# Reshaping a nanobody against acyl carrier protein

The target is an acyl carrier protein from Gammaproteobacteria, a type of protein that ferries acyl chains between enzymes. The site is a largely helical surface bordered by loops.

Target sequence: MTISFENLQGDLAEILDVKVTEVTADTELTGSEHWDSFAMLSAVALVTQYTEKQVTLGDLSHLATINDFISLLKKLKES

Starting nanobody: QVQLVESGGGLVQPGRSLRLSCAASGYTRSIVVAAWYRQAPGKQRELVASIIGRTGINYADSVKGRFTISRDNGKNTVYLQMNSLKPEDTAVYYCNVLLGVYWGQGTQVTVSS

Backbone model:
């Protein structure tokens, strides 16, 4: 599966519990009430699905935007 | 207050089918990450199937081609369709949501002639 905003948008909307039309690459993570421990645990699973690598909640807790999450996935996939 | 309730287990003959359901109450989010595990007497609990998002579906080798995991977020429910059942599938089946955070109490599946 290719790592792209378009491929991840739907899953991220479900994780954040928002409408898919409200999700952009600039959508805020850190500082948003939607980016809580439940969302981050789901995101840990999504990272493993796309990269076969494991991350911690700490690794995700400081991501500012969805674009930062996508960049993390791409970096993990290439390492 | 999240409760997962499994249903659909029972005693069936080899070669038959069962459909397990896992209904989540008090879980106000979409079910994005879910799995079915099973535990036979004297064995460790093992992963049977998992679903992660819209496309991340994984199965244990022993059930590939026979079992199908799915979800219906309109009903906050996760399913396991079990076809071509074998005696080796006999176990208590457990639903899990969110990487081990929430577990059901299990439903017994017994495959025996």
């Amino acid at each position: 599966m290719t790592i792209s905003f378009e491929n991840l948008q739907g899953d991220l909307a479900e994780i954040l519990d928002v409408k898919v039309t409200e999700v952009t690459a600039d959508t805020e993570l850190t500082g948003s009430e939607h980016w809580d421990s439940f969302a981050m645990l789901s995101a840990v699973a999504l990272v493993t699905q796309y990269t076969e690598k494991q991350v911690t909640l700490g690794d995700l807790s400081h991501l500012a935007t969805i674009n930062d999450f996508i960049s993390l996935l791409k970096k993990l996939k290439e390492s | 207050q999240v409760q997962l309730v499994e249903s659909g287990g029972g005693l069936v003959q080899p070669g038959r089918s069962l459909r397990l359901s896992c209904a989540a109450s008090g879980y106000t989010r979409s079910i994005v990450v879910a799995a079915w595990y099973r535990q036979a007497p004297g064995k460790q609990r093992e992963l049977v199937a998992s679903i992660i998002g819209r496309t991340g579906i994984n199965y244990a080798d022993s059930v590939k081609g026979r079992f199908t995991i799915s979800r219906d977020n309109g009903k906050n429910t996760v399913y396991l369709q079990m076809n071509s059942l074998k005696p080796e599938d006999t176990a208590v089946y457990y639903c899990n949501v969110l990487l081990g955070v929430y577990w059901g109490q299990g439903t017994q599946v017994t495959v025996s002639s």

All structures and binding outcomes here are computed, and none has been measured. Numbering runs sequentially along each chain, without an antibody scheme. Residues belong to the binder unless identified as the target's, and CDR1, CDR2 and CDR3 are its binding loops. Each design is made from and compared with the reference, the best design so far, initially the starting nanobody.

## Gly53→Tyr

What does Gly53→Tyr do to affinity for the target?

Prediction: Affinity falls sharply. Gly53 in CDR2 only grazes target Asp11, and with tyrosine no reliable binding pose emerges. There may be too little room for a ring.

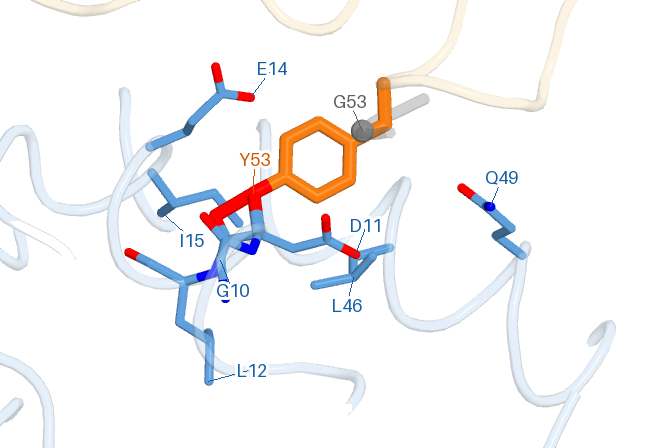
Gly53→Tyr, with the old residue gray, the new one orange and target residues, including Asp11, Glu14 and Ile15, blue. Here and below, any dashes link polar atoms that lie close in one sampled model; the text goes by what most predictions agree on, which may be fewer bonds.

## Ile52→Lys, Gly56→Ser, Tyr102→His

Do Ile52→Lys, Gly56→Ser and Tyr102→His favour or disfavour binding?

Prediction: They strongly disfavour it. In CDR2, Ile52 rests against target Ala45, Leu46 and Gln49, and Gly56 skims the last. Tyr102 in CDR3 meets target Phe38. The variant cannot be placed with confidence; a charge on that largely nonpolar patch at position 52 is one possible cause.

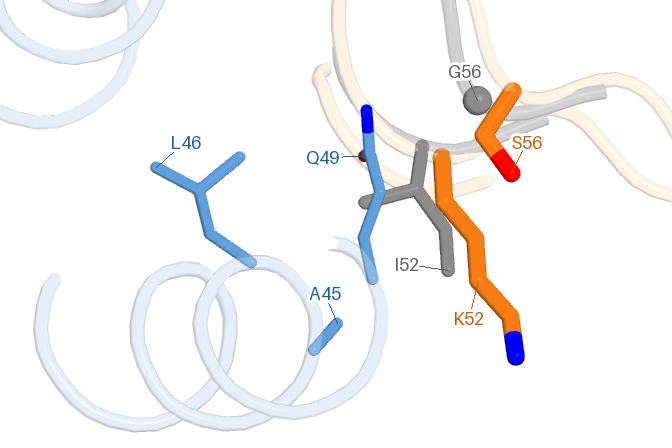
Ile52→Lys and Gly56→Ser beside target Ala45, Leu46 and Gln49.

## Leu98→Phe

How does Leu98→Phe affect the thermodynamic favourability of binding?

Prediction: It goes down. This CDR3 position keeps target Phe38 and Leu41 but loses target Ser42. Elsewhere, Arg29 leaves target Phe38 and gains a hydrogen bond to the backbone of target His34, suggesting that the ring shifts the surrounding fit.

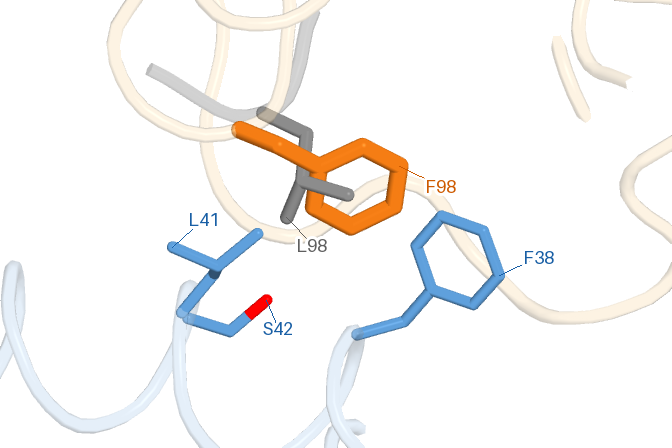
Leu98→Phe with target Phe38, Leu41 and Ser42.

## Arg54→His, Thr55→Ile, Leu99→Val

Are Arg54→His, Thr55→Ile and Leu99→Val expected to strengthen or weaken binding?

Prediction: They weaken it greatly. In CDR2, His54 hydrogen-bonds to target Asp11 but lacks arginine's salt bridge, while position 55 still touches target Met1. In CDR3, the shorter Val99 gives up leucine's packing against target Val44 and Ala45, which may account for part of the cost.

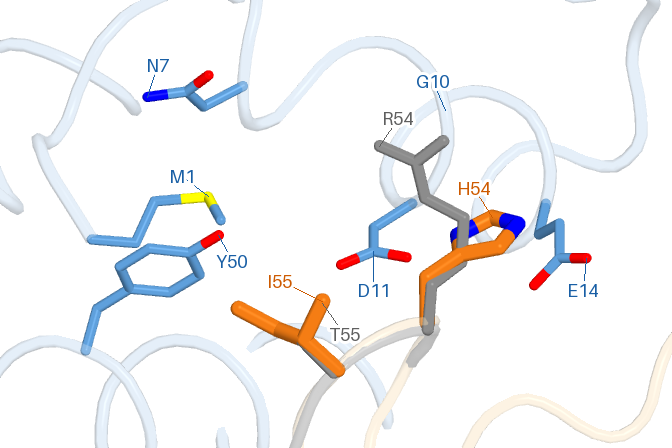
Arg54→His and Thr55→Ile near target Met1, Asn7, Asp11 and Glu14.

## Arg29→Gln, Val33→Gln, Leu99→Trp, Tyr102→His

Do Arg29→Gln, Val33→Gln, Leu99→Trp and Tyr102→His weaken or strengthen binding?

Prediction: They weaken it severely, leaving no dependable pose. Glutamine cannot reproduce the salt bridge from Arg29 in CDR1 to target Asp36. The other swaps alter residues that cover target Phe38, Ser42, Val44 and Ala45, so several causes are plausible.

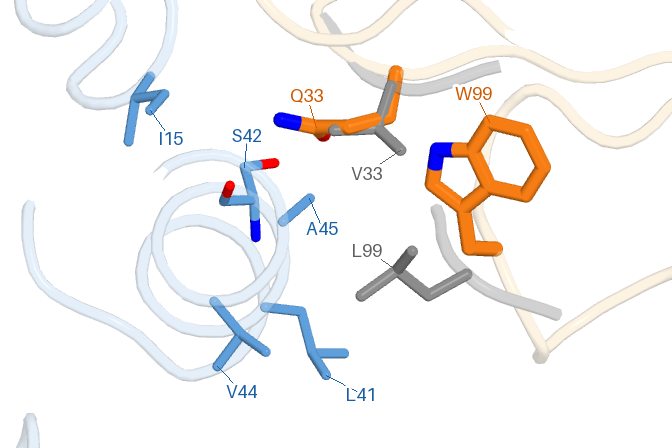
Leu99→Trp and Val33→Gln, overlaid on the reference pose near target Ser42, Val44 and Ala45.

## Tyr27→Pro, Val32→Phe, Ile52→Thr, Leu98→Phe

Would Tyr27→Pro, Val32→Phe, Ile52→Thr and Leu98→Phe compromise the binder's hold?

Prediction: Unlikely; the hold probably tightens, and this design becomes the reference. In CDR1, Val32 reaches only target Glu14 and Ile15, whereas Phe32 also spans target Asp11, Ser42 and Leu46. Pro27 brushes target Phe38, where tyrosine has no steady contact. Thr52 retains only target Ala45, and Phe98 again loses target Ser42.

New hydrogen bonds join Ser30 to target Glu14 and Thr55 to target Gln49. The broad ring of Phe32 is a plausible source of the gain, but its effect is not isolated. All four swaps carry forward, including Leu98→Phe, which is unfavourable alone.

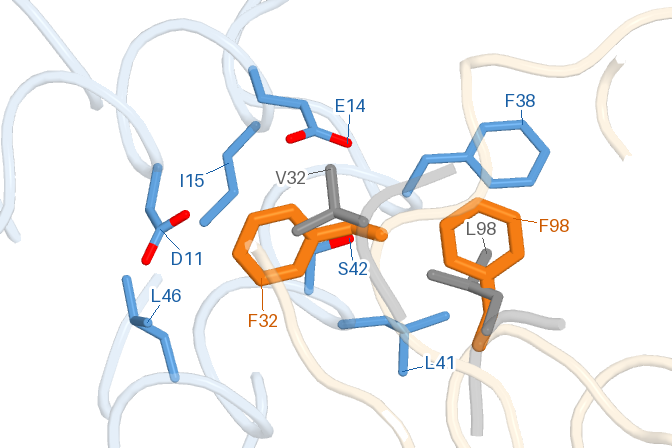
Val32→Phe and Leu98→Phe with target Ile15, Phe38, Leu41, Ser42 and Leu46.

## Tyr102→Asn

What effect does Tyr102→Asn have on affinity?

Prediction: Affinity drops steeply. Tyrosine lies against target Phe38, while the small, polar asparagine finds no lasting partner. Leu99 also loses target Ala45, and Val101 loses target Leu41, so the ring may help position CDR3.

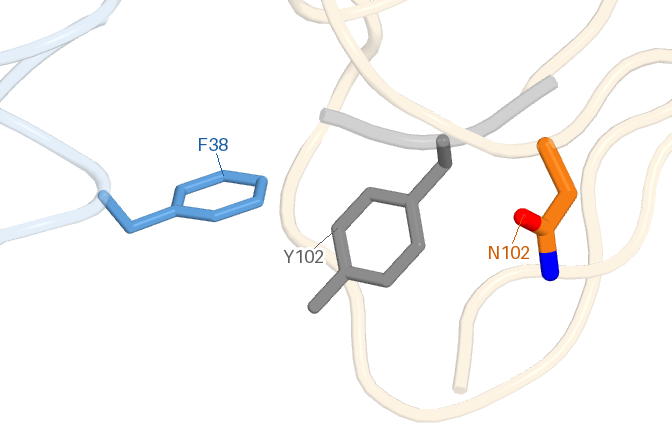
Tyr102→Asn beside target Phe38.

## Arg29→Tyr, Phe32→Gly, Phe98→Ile

Is binding favoured or disfavoured by Arg29→Tyr, Phe32→Gly and Phe98→Ile?

Prediction: It is heavily disfavoured. The swaps remove the charge paired with target Asp36, the ring over target Ile15 and the ring against target Phe38 and Leu41. No trustworthy pose results, and their effects cannot be separated.

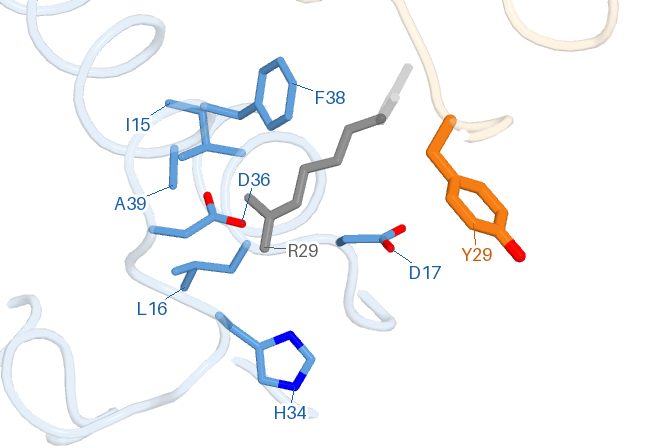
Arg29→Tyr, overlaid on the reference pose near target Ile15, His34, Asp36 and Phe38.

## Arg29→Leu, Gly56→Ser, Phe98→Ile

What happens to the favourability of binding with Arg29→Leu, Gly56→Ser and Phe98→Ile?

Prediction: It goes far down. Although Phe32 remains, the pose is again uncertain. Leucine's side chain cannot form arginine's salt bridge or its hydrogen bonds to the backbone of target Ile15 and His34. Ser56 and Ile98 may add to the loss.

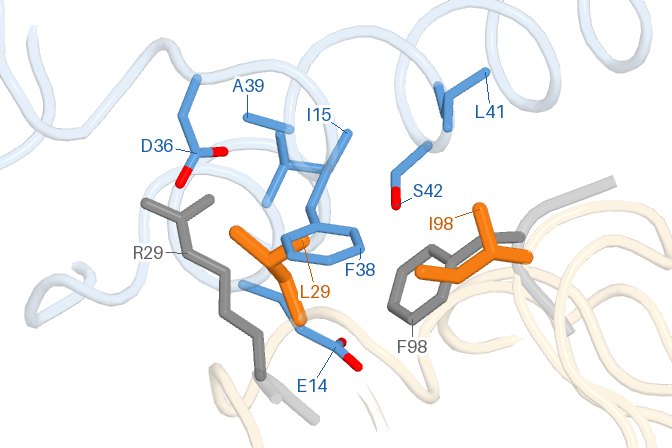
Arg29→Leu and Phe98→Ile with target Ile15, Asp36, Phe38 and Leu41.

## Ile31→Thr, Phe32→Ile, Thr52→Leu, Gly53→Ala

Should Ile31→Thr, Phe32→Ile, Thr52→Leu and Gly53→Ala strengthen or weaken binding?

Prediction: They weaken it substantially. Leu52 adds target Leu46 and Gln49, and Ala53 meets target Asp11 and Glu14. However, Ile32 keeps only target Ile15, Thr31 loses a faint contact with target Glu14, and Ser30 loses its hydrogen bond there. Extra CDR2 packing apparently cannot offset a poorer CDR1 fit.

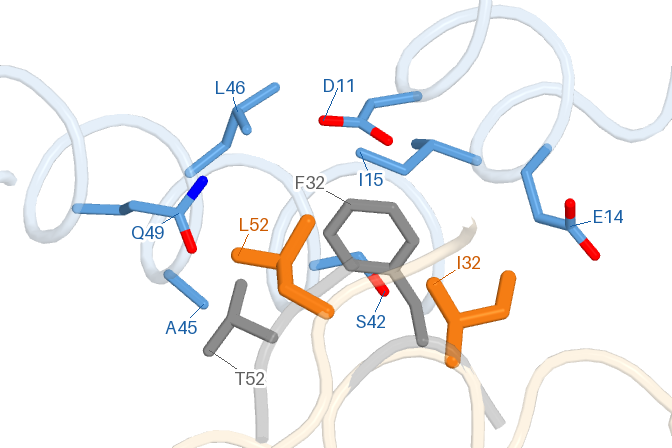
Phe32→Ile and Thr52→Leu with target Ile15, Ala45, Leu46 and Gln49.

## Tyr102→Asp

Does Tyr102→Asp weaken or strengthen binding?

Prediction: It weakens binding greatly. Like asparagine, aspartate fails to maintain contact with target Phe38. Phe98 loses that residue too, and Leu99 leaves target Val44, again suggesting that tyrosine supports its neighbours.

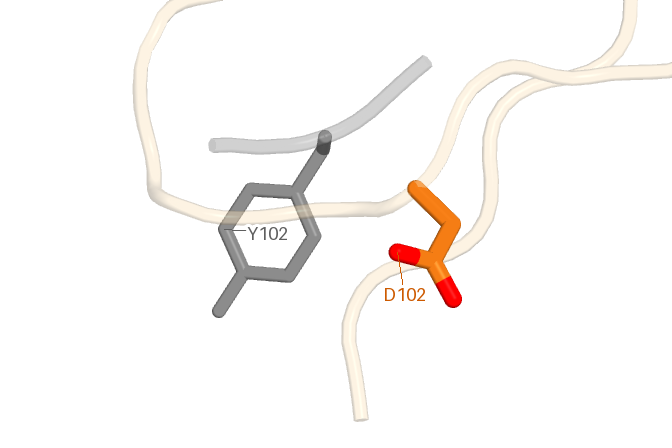
Tyr102→Asp, with the old binder overlaid on the new pose and no target residue near enough to draw.

## Phe32→Leu, Arg54→Asn, Gly56→Tyr

Would Phe32→Leu, Arg54→Asn and Gly56→Tyr loosen the binder's hold?

Prediction: Yes, probably by a lot. Leu32 loses the ring's contacts with target Asp11 and Leu46, and Asn54 keeps none of arginine's bonds to target Asn7 and Asp11. Tyr56 settles against target Met1 and Gln49, but Thr55 loses its hydrogen bond to the latter.

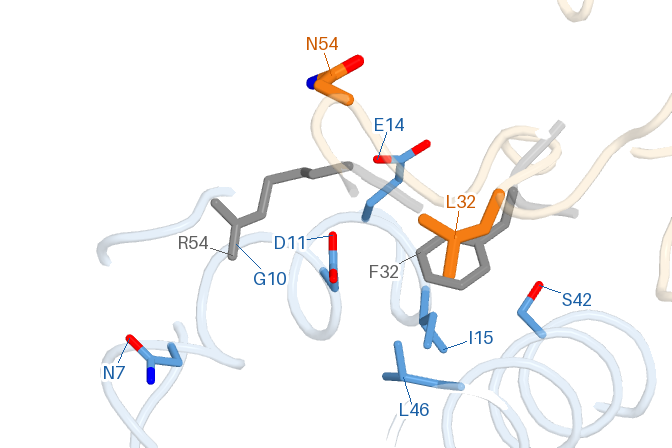
Phe32→Leu and Arg54→Asn near target Asn7, Asp11, Ile15 and Leu46.

## Thr28→Ser, Arg54→Ser, Val101→Leu

How does affinity respond to Thr28→Ser, Arg54→Ser and Val101→Leu?

Prediction: Affinity increases, and all three swaps enter the reference. Ser54 lacks the salt bridge but hydrogen-bonds to target Asp11 through both backbone and side chain, so charge seems dispensable here. In CDR3, the longer Leu101 keeps target Leu41 and adds target Phe38, plausibly burying more nonpolar surface. Ser28 in CDR1 gives up only a glancing contact with that ring. No single swap can be credited.

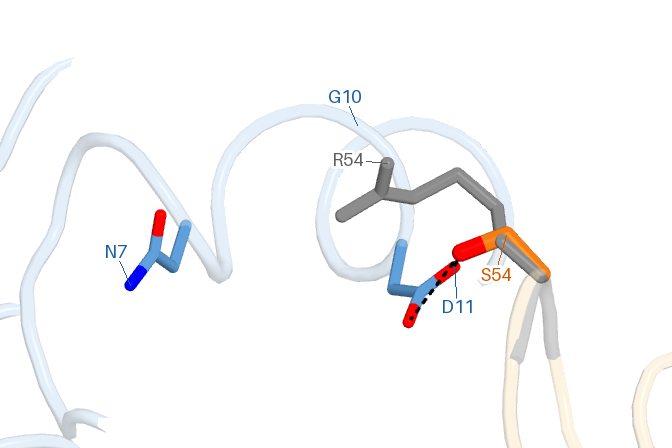
Arg54→Ser with target Asn7, Gly10 and Asp11.

## Gly53→Glu, Ser54→Val, Leu101→Trp

Do Gly53→Glu, Ser54→Val and Leu101→Trp work for or against binding?

Prediction: They work strongly against it, and no convincing pose is found. Glu53 may repel target Asp11, Val54 lacks the hydroxyl that bonds to it, and Trp101 may crowd target Phe38 and Leu41.

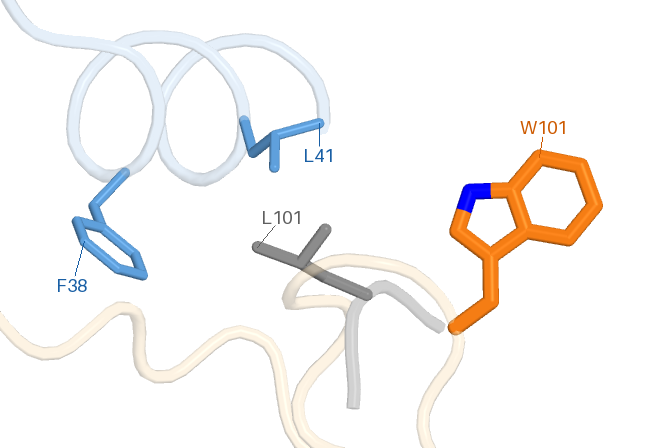
Leu101→Trp, overlaid on the reference pose beside target Phe38 and Leu41.

## Phe32→Val, Thr52→Leu, Gly53→Leu

Does binding become more or less favourable with Phe32→Val, Thr52→Leu and Gly53→Leu?

Prediction: It becomes less favourable. Leu52 gains target Leu46 and Gln49, and Leu53 covers target Asp11, Glu14 and Ile15. Val32 retains only target Glu14, which Ser30 no longer contacts. The leucines take over much of the ring's territory yet appear to be an incomplete substitute.

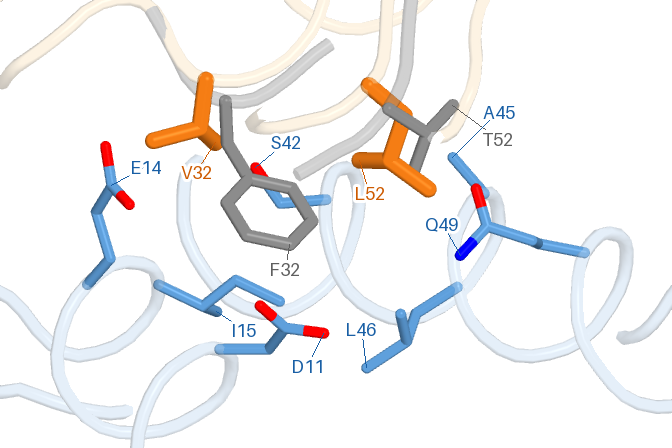
Phe32→Val and Thr52→Leu with target Glu14, Ile15, Leu46 and Gln49.

## Pro27→Leu

Is Pro27→Leu expected to strengthen or weaken binding?

Prediction: It strengthens binding and is carried into the reference. Pro27 in CDR1 has no steady target contact by this stage, whereas leucine reaches target Phe38. No other contact changes, so better hydrophobic cover of that ring is the likely reason.

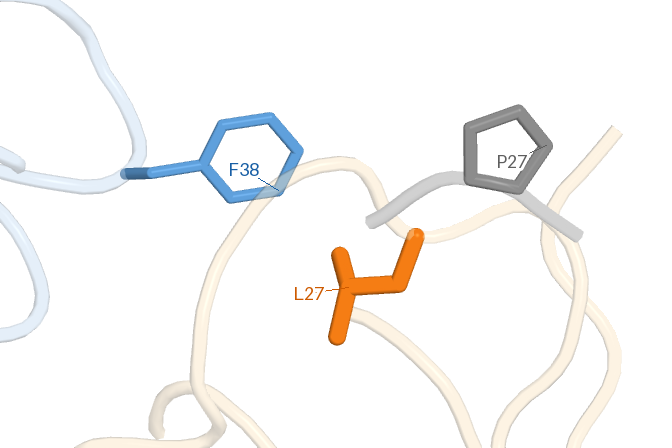
Pro27→Leu beside target Phe38, with the old binder overlaid on the new pose.

## Val33→Ile, Gly53→Lys, Thr55→Ser, Phe98→Met

Is binding weaker or stronger with Val33→Ile, Gly53→Lys, Thr55→Ser and Phe98→Met?

Prediction: It is much weaker. In the reference, Val33 touches target Ala45, Thr55 bonds to target Gln49, and Phe98 meets target Phe38 and Leu41. The variant's pose is unresolved. Lys53 is a suspect, since every design replacing that glycine fares worse.

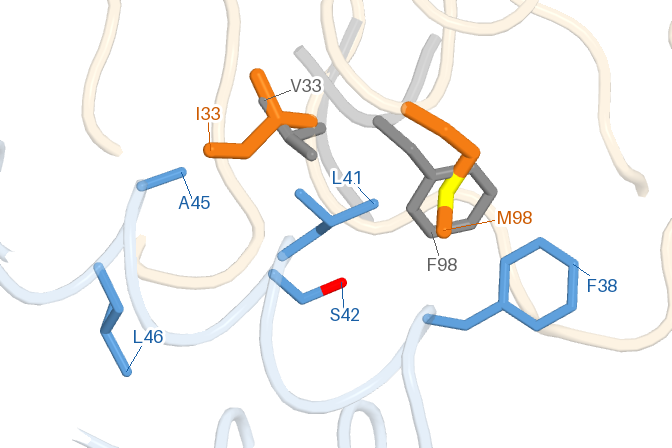
Phe98→Met and Val33→Ile, overlaid on the reference pose near target Phe38, Leu41 and Ala45.

## Leu27→Phe, Thr55→Pro, Gly56→Ala, Leu99→Ile

Would Leu27→Phe, Thr55→Pro, Gly56→Ala and Leu99→Ile compromise the hold on the target?

Prediction: Yes, probably severely. Phe27 only skims target Phe38, and Ile99 keeps target Val44 while losing target Leu41 and Ala45. Ala56 meets target Gln49, but Pro55 loses the hydrogen bond there. Ser54 also loses its backbone bond to target Asp11, perhaps because proline distorts CDR2.

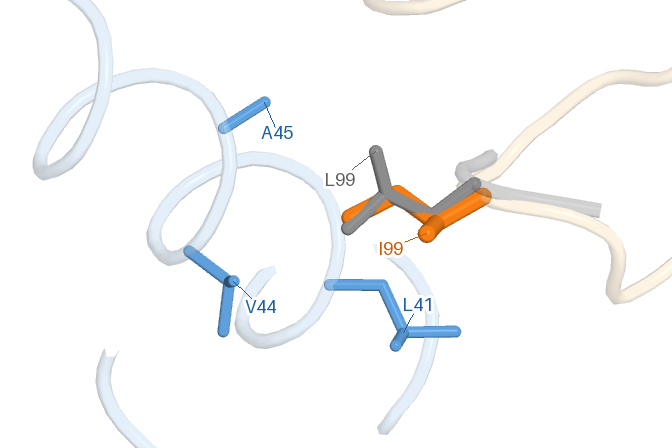
Leu99→Ile with target Leu41, Val44 and Ala45.

## Phe98→Ile

What is the effect of Phe98→Ile on affinity?

Prediction: Affinity decreases sharply. Both side chains touch target Phe38 and Leu41, and Arg29 even gains a hydrogen bond to the backbone of target His34. The contacts do not explain this result.

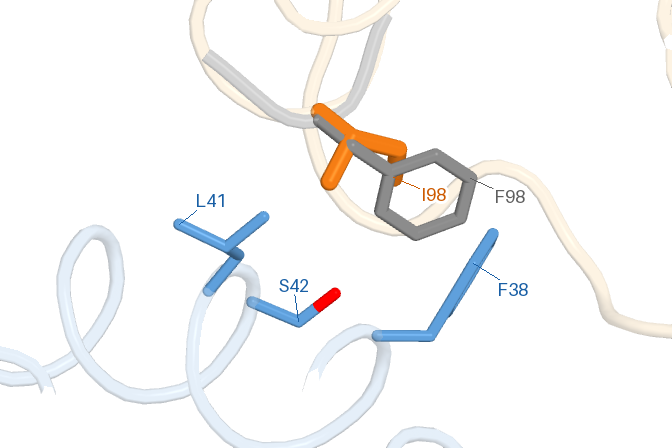
Phe98→Ile with target Phe38, Leu41 and Ser42.

## What does this target want from a binder?

The best design is the reference reached with Pro27→Leu, predicted to bind far better than the start. Overall it carries Tyr27→Leu, Thr28→Ser, Val32→Phe, Ile52→Thr, Arg54→Ser, Leu98→Phe and Val101→Leu, and its interface is modelled with confidence.

Final nanobody: QVQLVESGGGLVQPGRSLRLSCAASGLSRSIFVAAWYRQAPGKQRELVASITGSTGINYADSVKGRFTISRDNGKNTVYLQMNSLKPEDTAVYYCNVFLGLYWGQGTQVTVSS

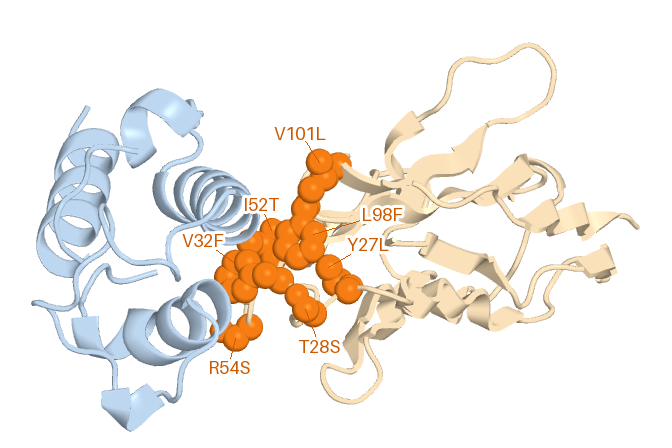
The final complex, with the target pale blue, the binder pale orange and side chains that differ from the start as orange spheres.

The predictions favour hydrophobic cover around target Phe38, supplied by Leu27, Phe98, Leu101 and Tyr102, with Leu99 extending it over target Leu41, Val44 and Ala45. Single swaps support leucine at 27 and tyrosine at 102. At 98, phenylalanine beats isoleucine, though leucine beats phenylalanine in the starting design. The favoured designs also spread a ring at 32 from target Ile15 to Leu46, with compact Val33 and Thr52 against target Ala45.

Around this core, they pair polar groups: Arg29 with target Asp36, Ser30 and framework Arg71 with target Glu14, Ser54 with target Asp11, and Thr55 with target Gln49.

The predictions argue most directly against small polar residues at 102, isoleucine at 98 and tyrosine at 53. Other replacements of Gly53, and any tried for Arg29, Phe32 or Leu99, also look best avoided, although that evidence comes from combined swaps.